# Reading a nanobody interface on TsaE

A glutamate sits on a loop of TsaE, a tRNA threonylcarbamoyladenosine biosynthesis protein from Rhodobacterales, and three side chains of our starting nanobody converge on it. Beside it lie helical surfaces and a second, acidic loop.

Target: MANSRTVQFDSPEQTAIYAAKLANNLAAEDIILLNGNVGAGKSYFCRALIQSVLQFEEDIPSPTFTLVQQYDTEIGELWHADLYRLSDPSEVIELGLLDAIESATILIEWPDQITDFLPNSALNINISASGHETRVFHFSWTNKKWDEKLPGHE

Starting nanobody: QVQLQESGGGLVQPGGSLTLSCAASGYTELILRIGWFRQAPGKENEGVAAINVFRGSTTYADSVKGRFTISRDNAKDTVYLRMNSLKPEDTAIYYCASKILDYRTITSPTYWGQGTQVTVSS

Computed backbone of the complex, before any changes:
């Protein structure tokens, strides 16, 4: 049976702090899939998460046009993908994203086109707006590792 | 807004020790990293030590490894730099600095304290 949890964040700051706490528990082979409408907060969550684990000063641009950005972080290699503009799933294979699963933490915005290629161990996040600055995060997973990795269940 | 206040600077003899403090106030929940930089007269600003608030990991400049220790008091939002075996070349203005989470920009901004003077001379 799948597990799920819904969390409401009443400000962008609460979202960023949660992302930083989650990042502290991430490792290679951890995949996070982010869904939600444009402007719901997917990129914001990813940026806060990445900022919290960067080893070196670097920019964190949106990967919308480049598809993938890679970072050397305190938790190891991290890949951030935004597949909104993906034309063909084979582009993901050519970029090495699937090969990186074994060695990296992976964050994927707009994952629908490649879901069938991903392990069922991924954490799913659906983000919706409930007000101007309020966001509702629906977390769902089947792999029990996320019971311990998600902040607030330990 | 984060405000940083350094203290603990002063005059010390070579081989001596000194502990600097950096008290953070304001919106401290967003502090990602906090640490110390120093600037000697006529020299560029140099990173000395830093601590990641969420992970607890520390980094040190090669010139201070083994002599300086950074630590944080979680309850007080205060970071300490214990400096041992001080040398004349450690003479500088020491600045506390913090990086904060900022989701509205592609880089995280840095907030700076006003600085505290450390002088190592016989």
């Amino acid at each position: 049976m799948a597990n799920s949890r819904t969390v409401q964040f009443d400000s962008p700051e609460q979202t960023a702090i949660y992302a930083a706490k989650l990042a502290n528990n991430l490792a290679a082979e951890d995949i996070i899939l982010l869904n939600g409408n444009v402007g719901a907060g997917k990129s914001y969550f990813c940026r806060a998460l990445i900022q919290s684990v960067l080893q070196f000063e670097e920019d964190i641009p949106s990967p919308t046009f480049t598809l993938v950005q890679q970072y050397d972080t305190e938790i190891g290699e991290l890949w951030h993908a935004d597949l909104y503009r993906l034309s063909d799933p084979s582009e993901v294979i050519e970029l090495g994203l699937l090969d990186a699963i074994e060695s990296a933490t992976i964050l994927i915005e707009w994952p629908d086109q490649i879901t069938d290629f991903l392990p069922n161990s991924a954490l799913n996040i659906n983000i919706s707006a409930s007000g101007h600055e309020t966001r509702v995060f629906h977390f769902s997973w089947t792999n029990k590792k996320w019971d311990e990795k998600l902040p607030g269940h330990e | 807004q984060v405000q940083l206040q350094e203290s603990g600077g002063g005059l010390v003899q070579p081989g001596g020790s000194l502990t600097l403090s950096c008290a953070a106030s304001g919106y401290t929940e967003l502090i990602l990293r906090i640490g110390w930089f120093r600037q000697a007269p006529g020299k560029e600003n140099e990173g000395v030590a830093a601590i990641n608030v969420f992970r607890g990991s520390t980094t040190y400049a090669d010139s201070v490894k083994g002599r300086f220790t950074i630590s944080r008091d979680n309850a007080k939002d205060t970071v300490y730099l214990r400096m041992n075996s001080l040398k004349p070349e450690d003479t500088a203005i020491y600045y506390c600095a913090s990086k904060i989470l900022d989701y509205r920009t592609i880089t995280s901004p840095t907030y700076w304290g006003q600085g505290t003077q450390v002088t190592v001379s016989s």

That glutamate is the target's E74. Numbering runs sequentially along each chain, without an antibody scheme. Every structure here is a computer model, and every effect on binding is calculated rather than measured.

Each variant places mutations in the binder and is compared with the parent sequence, the best design up to that point.

## 1. E29->L and S108->G

In CDR1, E29 rests against target I17; in CDR3, S108 grazes target Q51 and E57. If this variant were built, would it beat the parent sequence?

Result: Probably not; it is predicted to fall short. The model cannot place it reliably. Glycine may loosen CDR3, but either mutation could be responsible.

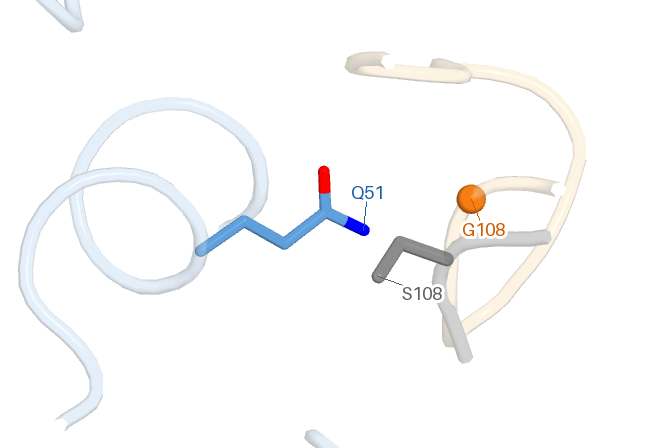
S108->G near target Q51, with old side chains gray, new ones orange and target residues blue. These views use one predicted model apiece and draw its polar contacts as dashes; only those that persist from model to model count as bonds in the text.

## 2. L30->A and I100->L

L30 in CDR1 lies against target E13 and I17, while I100 in CDR3 brushes target Q51. Say we engineer both mutations: gain, loss or no real change?

Result: No real change is predicted, and the parent stays. A30 only skims I17, and L100 still brushes Q51. Binder R33 and N52 lose their bonds to target E74, suggesting some slack there.

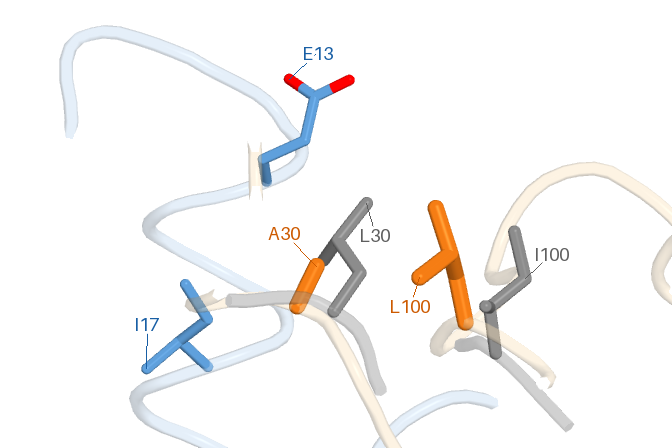
L30->A and I100->L, with target E13 and I17.

## 3. L32->D, R33->F and S108->R

In CDR1, L32 leans on target Q51 and S52, and R33 bonds to target E74 and the L54 backbone. S108 is marginal to the interface. Are these mutations likely to harm binding?

Result: Yes, they are predicted to be harmful. No dependable complex emerges. Pressing aspartate's charge against a helix may be costly, though nothing isolates it.

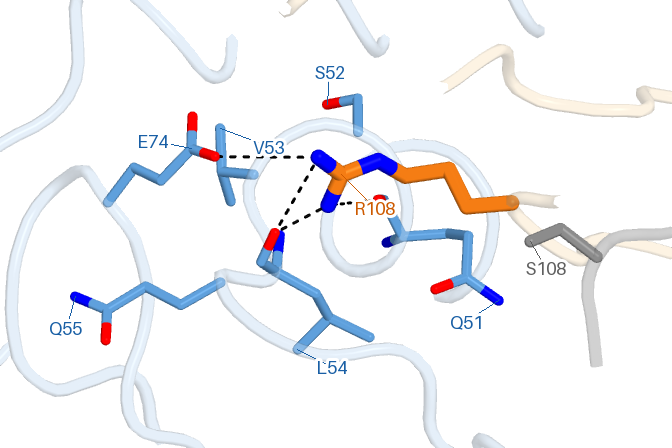
S108->R, with target Q51 through Q55 and E74.

## 4. L30->Y and S108->W

L30 covers target E13 and I17, and S108 just reaches target Q51 and E57. Would two aromatic rings here disrupt binding?

Result: Yes, predicted binding suffers. The docking becomes uncertain, perhaps because one or both rings lack room.

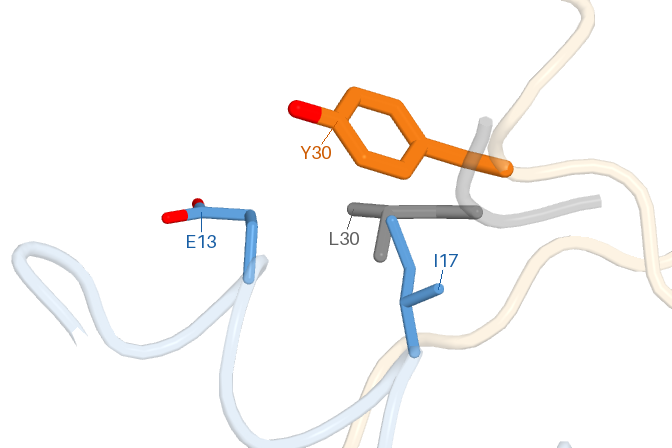
L30->Y beside target E13 and I17.

## 5. Y103->I and T105->S

In CDR3, Y103 contacts target P12 and Y44 and makes a backbone hydrogen bond with target R47. T105 grazes target R47 and Q51. Would this variant outperform the parent?

Result: Probably not; they are predicted to be even, so the parent stays. I103 loses the hydrogen bond, keeps P12 and Y44, and takes over target A48 from binder L101. S105 remains peripheral. An aliphatic side chain can apparently cover this patch too.

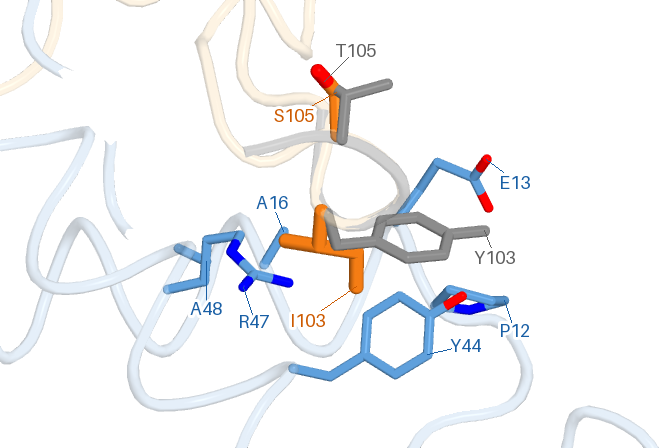
Y103->I and T105->S, with target P12, Y44, R47 and A48.

## 6. N52->H and Y103->F

N52 in CDR2 hydrogen-bonds to target E74 and the backbone of target S52. Y103 sits against target P12 and Y44. Suppose we make both mutations: gain, loss or neither?

Result: A predicted loss, with no settled binding geometry. Histidine may fit asparagine's bonding arrangement poorly, but the phenylalanine could also contribute.

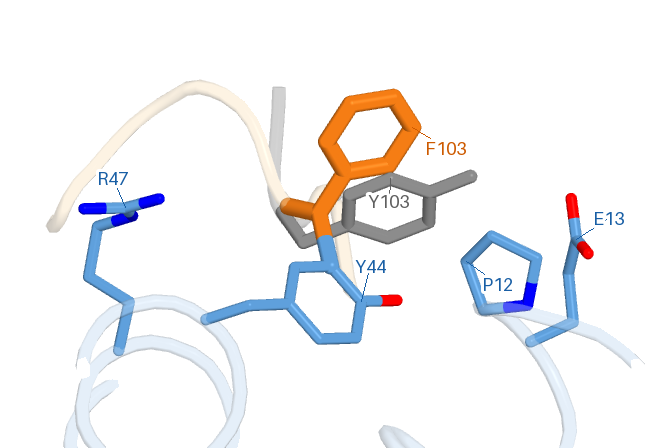
Y103->F, with target P12, E13, Y44 and R47.

## 7. L32->I and I106->V

L32 touches target Q51 and S52. In CDR3, I106 meets target D59 and pairs backbone to backbone with target I60. Is this pair likely to hurt binding?

Result: No, it is predicted to help, and the variant becomes the parent sequence. I32 keeps the same partners, while V106 rests on I60 without the backbone bond or the D59 contact. These contacts do not explain the gain; subtler shape matching might.

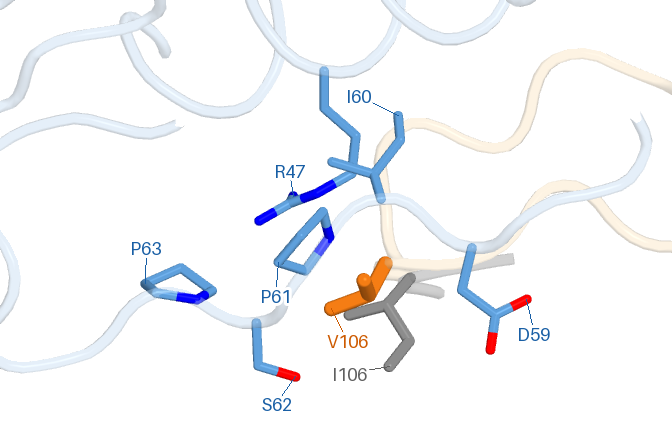
I106->V, with target R47 and D59 through P63.

## 8. I32->L, R33->L and R55->F

I32 lies against target Q51 and S52. Both R33 and CDR2's R55 form salt bridges with target E74. Would these mutations disrupt binding?

Result: Yes, severely, in the prediction. The model finds no trustworthy arrangement. Removing both arginines leaves E74 without a positive partner, a plausible cost alongside the reversal at 32.

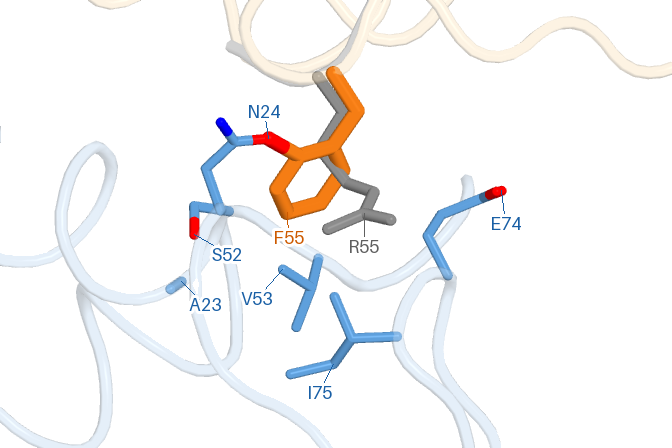
R55->F, with target N24, V53, E74 and I75.

## 9. F54->I and V106->Q

F54 in CDR2 covers target A20 and K21, with a backbone hydrogen bond to target N24. V106 touches target I60. Once built, would this variant surpass the parent?

Result: Probably not; it is predicted to fall far short and has no clear placement. Losing a flat ring against the helix, or making a compact hydrophobic residue long and polar, could each be costly.

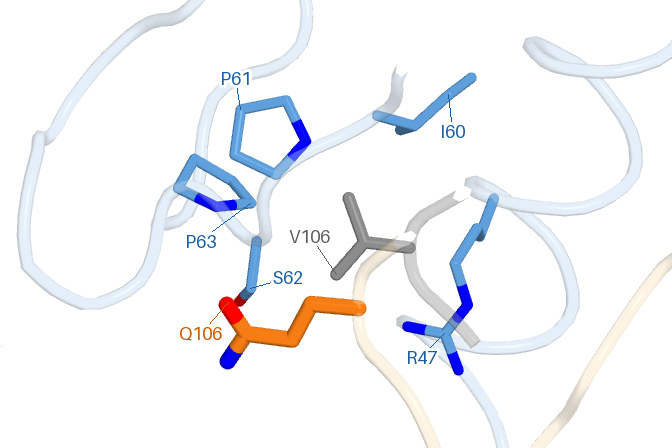
V106->Q, with target R47 and I60 through P63.

## 10. E29->D and N52->D

E29 now only skims target I17, while N52 bonds to target E74 and the S52 backbone. Say we install aspartate at both positions: gain, loss or little change?

Result: A large predicted loss, and the complex is poorly defined. D52 would replace a hydrogen-bond donor with a negative charge beside E74, so repulsion is a reasonable suspect.

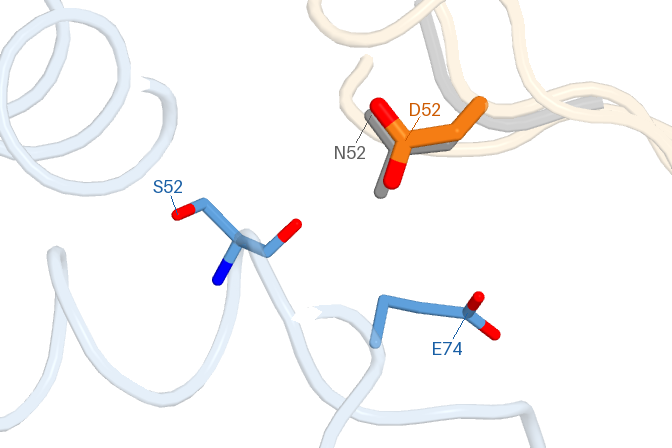
N52->D beside target S52 and E74.

## 11. R55->G and T105->I

R55 lies along target E74 and forms a salt bridge with it. T105 has a backbone hydrogen bond with target R47. Are these mutations likely to be harmful?

Result: No, they are predicted to be neutral; the parent stays. G55 merely brushes target N24, and I105 makes its backbone bond with target Q51 instead. Binder Y103 gains target A16 and A48. The lost bridge seems dispensable here, perhaps because binder R33 still serves E74.

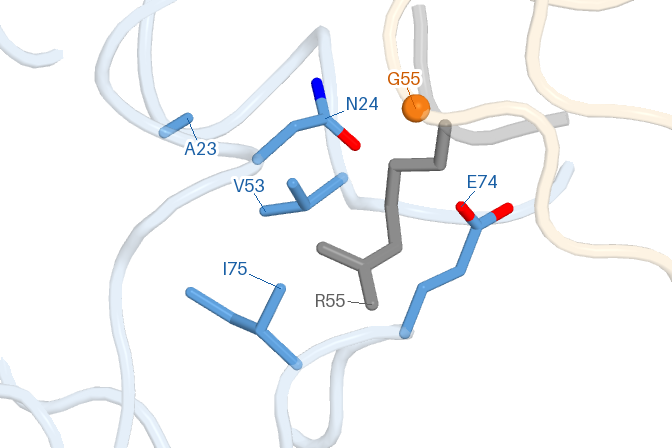
R55->G, with target N24, V53 and E74.

## 12. Y103->F and T105->G

Y103 contacts target P12 and Y44, and both binder residues make backbone hydrogen bonds with target R47. Would trimming them disrupt binding?

Result: Yes, predicted binding drops sharply, with no reliable docking. Since I103 is tolerated without a hydroxyl, glycine's flexibility is a candidate cause. However, both variants containing F103 fare poorly.

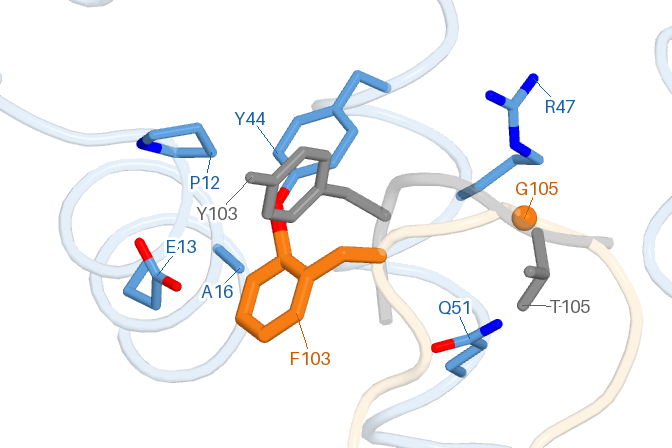
Y103->F and T105->G, with target P12, Y44, R47 and Q51.

## 13. F54->Y and Y103->H

F54 sits over target A20 and K21, and Y103 over target P12 and Y44. Would a variant with these rings exchanged beat the parent?

Result: Probably not; weaker binding is predicted. Both rings keep those partners, but position 54 loses its backbone bond to target N24. That loss, or added polarity against nonpolar surfaces, may account for the decline.

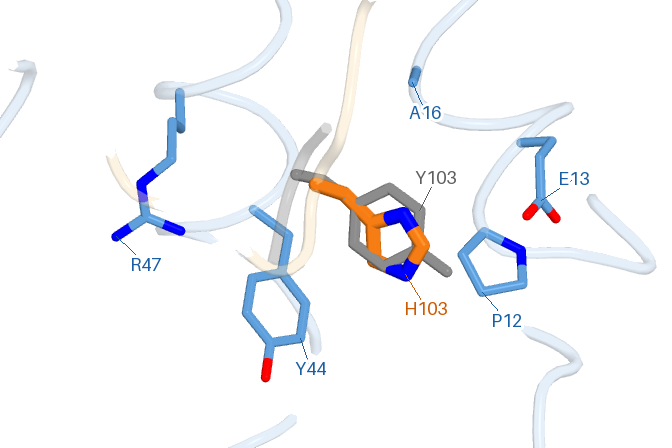
Y103->H, with target P12, Y44 and R47.

## 14. I32->L, I100->F and S108->T

I32 meets target Q51 and S52, I100 brushes Q51, and S108 now rests against it. Suppose we engineer all three: gain, loss or no real change?

Result: A large loss is predicted, with no convincing complex. All three mutations surround target Q51, where extra bulk may be hard to accommodate.

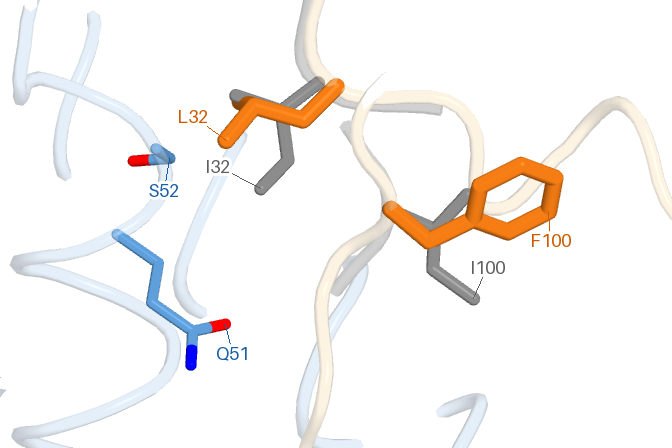
I32->L and I100->F, with target Q51 and S52.

## 15. P109->W and T110->D

Neither of these CDR3 residues touches the target consistently. Are the mutations likely to harm binding?

Result: Yes, they are predicted to be very harmful, and placement becomes uncertain. Direct contacts offer no explanation. The loop may change shape, or D110 may be repelled by the target's acidic stretch around E57.

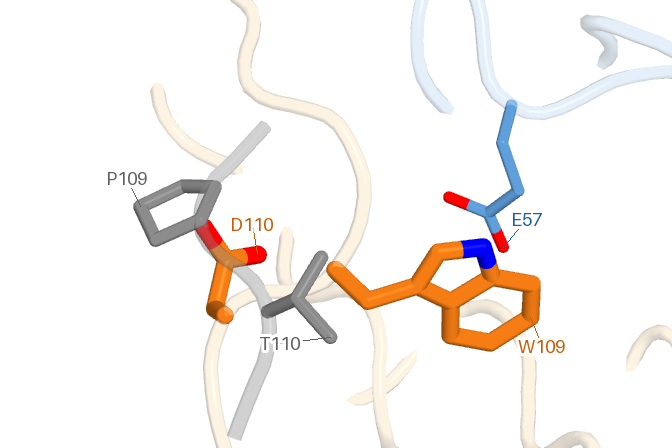
P109->W and T110->D near target E57, with the variant overlaid on the parent's pose.

## 16. R55->G, S57->R and T107->R

In CDR2, R55 forms a salt bridge with target E74, and S57 hydrogen-bonds to it. In CDR3, T107 touches target D59. Would these mutations disrupt binding?

Result: No, they enhance predicted binding, and this variant becomes the parent sequence. G55 gives up the bridge, but binder R57 takes it over and hydrogen-bonds to target N24. R107 lies along target E57 and E58 and forms salt bridges with target E57 and D59. Charge complementarity probably helps, though neither arginine is tested alone.

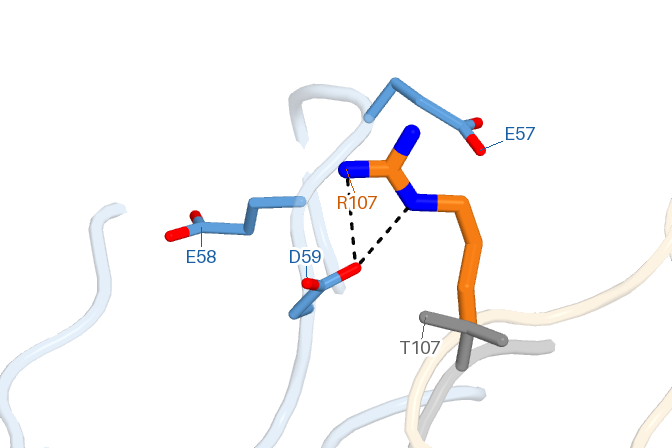
T107->R beside target E57, E58 and D59.

## 17. R33->M and P109->K

R33 bonds to target E74 and the L54 backbone, while P109 has no lasting target contact. If built, would this variant beat the parent?

Result: Most likely, yes, by a large predicted margin, so both mutations are kept. M33 nestles against target Q55, F56 and E74, while K109 makes no persistent contact. Binder A97 now meets target F56, and binder K99 bonds to the target's Q55 and E58 backbone, although contacts with target A16, Y44 and Q51 are lost elsewhere in CDR3.

Flexible methionine may let F56 settle in while binder R57 balances E74's charge. The earlier F33 and L33 variants lack that arginine and carry other mutations, so hydrophobicity alone is no demonstrated recipe. K109 may also contribute.

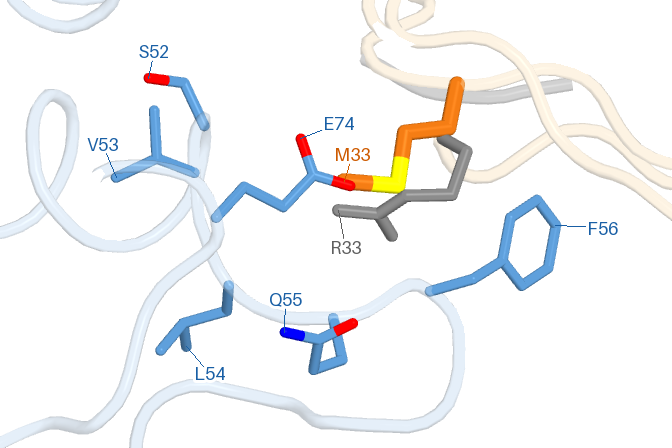
R33->M, with target L54, Q55, F56 and E74.

## What TsaE wants from a binder

Variant 17 is the best design overall, with a confidently modelled interface and far better predicted binding than the start. It carries L32->I, R33->M, R55->G, S57->R, I106->V, T107->R and P109->K.

Final nanobody: QVQLQESGGGLVQPGGSLTLSCAASGYTELIIMIGWFRQAPGKENEGVAAINVFGGRTTYADSVKGRFTISRDNAKDTVYLRMNSLKPEDTAIYYCASKILDYRTVRSKTYWGQGTQVTVSS

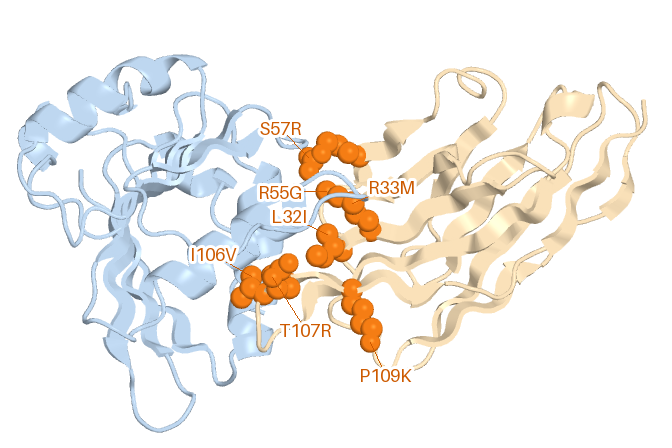
The final complex, with the target pale blue, the binder pale orange and changed side chains as orange spheres.

On the target's loops, the predictions favor both polar and nonpolar partners. Target E74 suits a neutral hydrogen-bond donor at binder position 52 and an arginine at 57. Target D59 pairs with binder R107 and S108. Target F56 is covered by binder M33, A97, K99 and framework residue F37.

On the target's helices, they favor hydrophobic side chains: binder I32 against Q51 and S52, F54 against A20 and K21, L101 and V106 around A48, and Y103 against P12 and E13.

They disfavor variants with aspartate at binder positions 32, 52 or 110, no positive partner for target E74, extra bulk around target Q51, or glycine at binder 105 or 108. Every variant replacing binder S108 also falls short. Because the mutations always come in groups, these warnings apply most firmly to the combinations tried.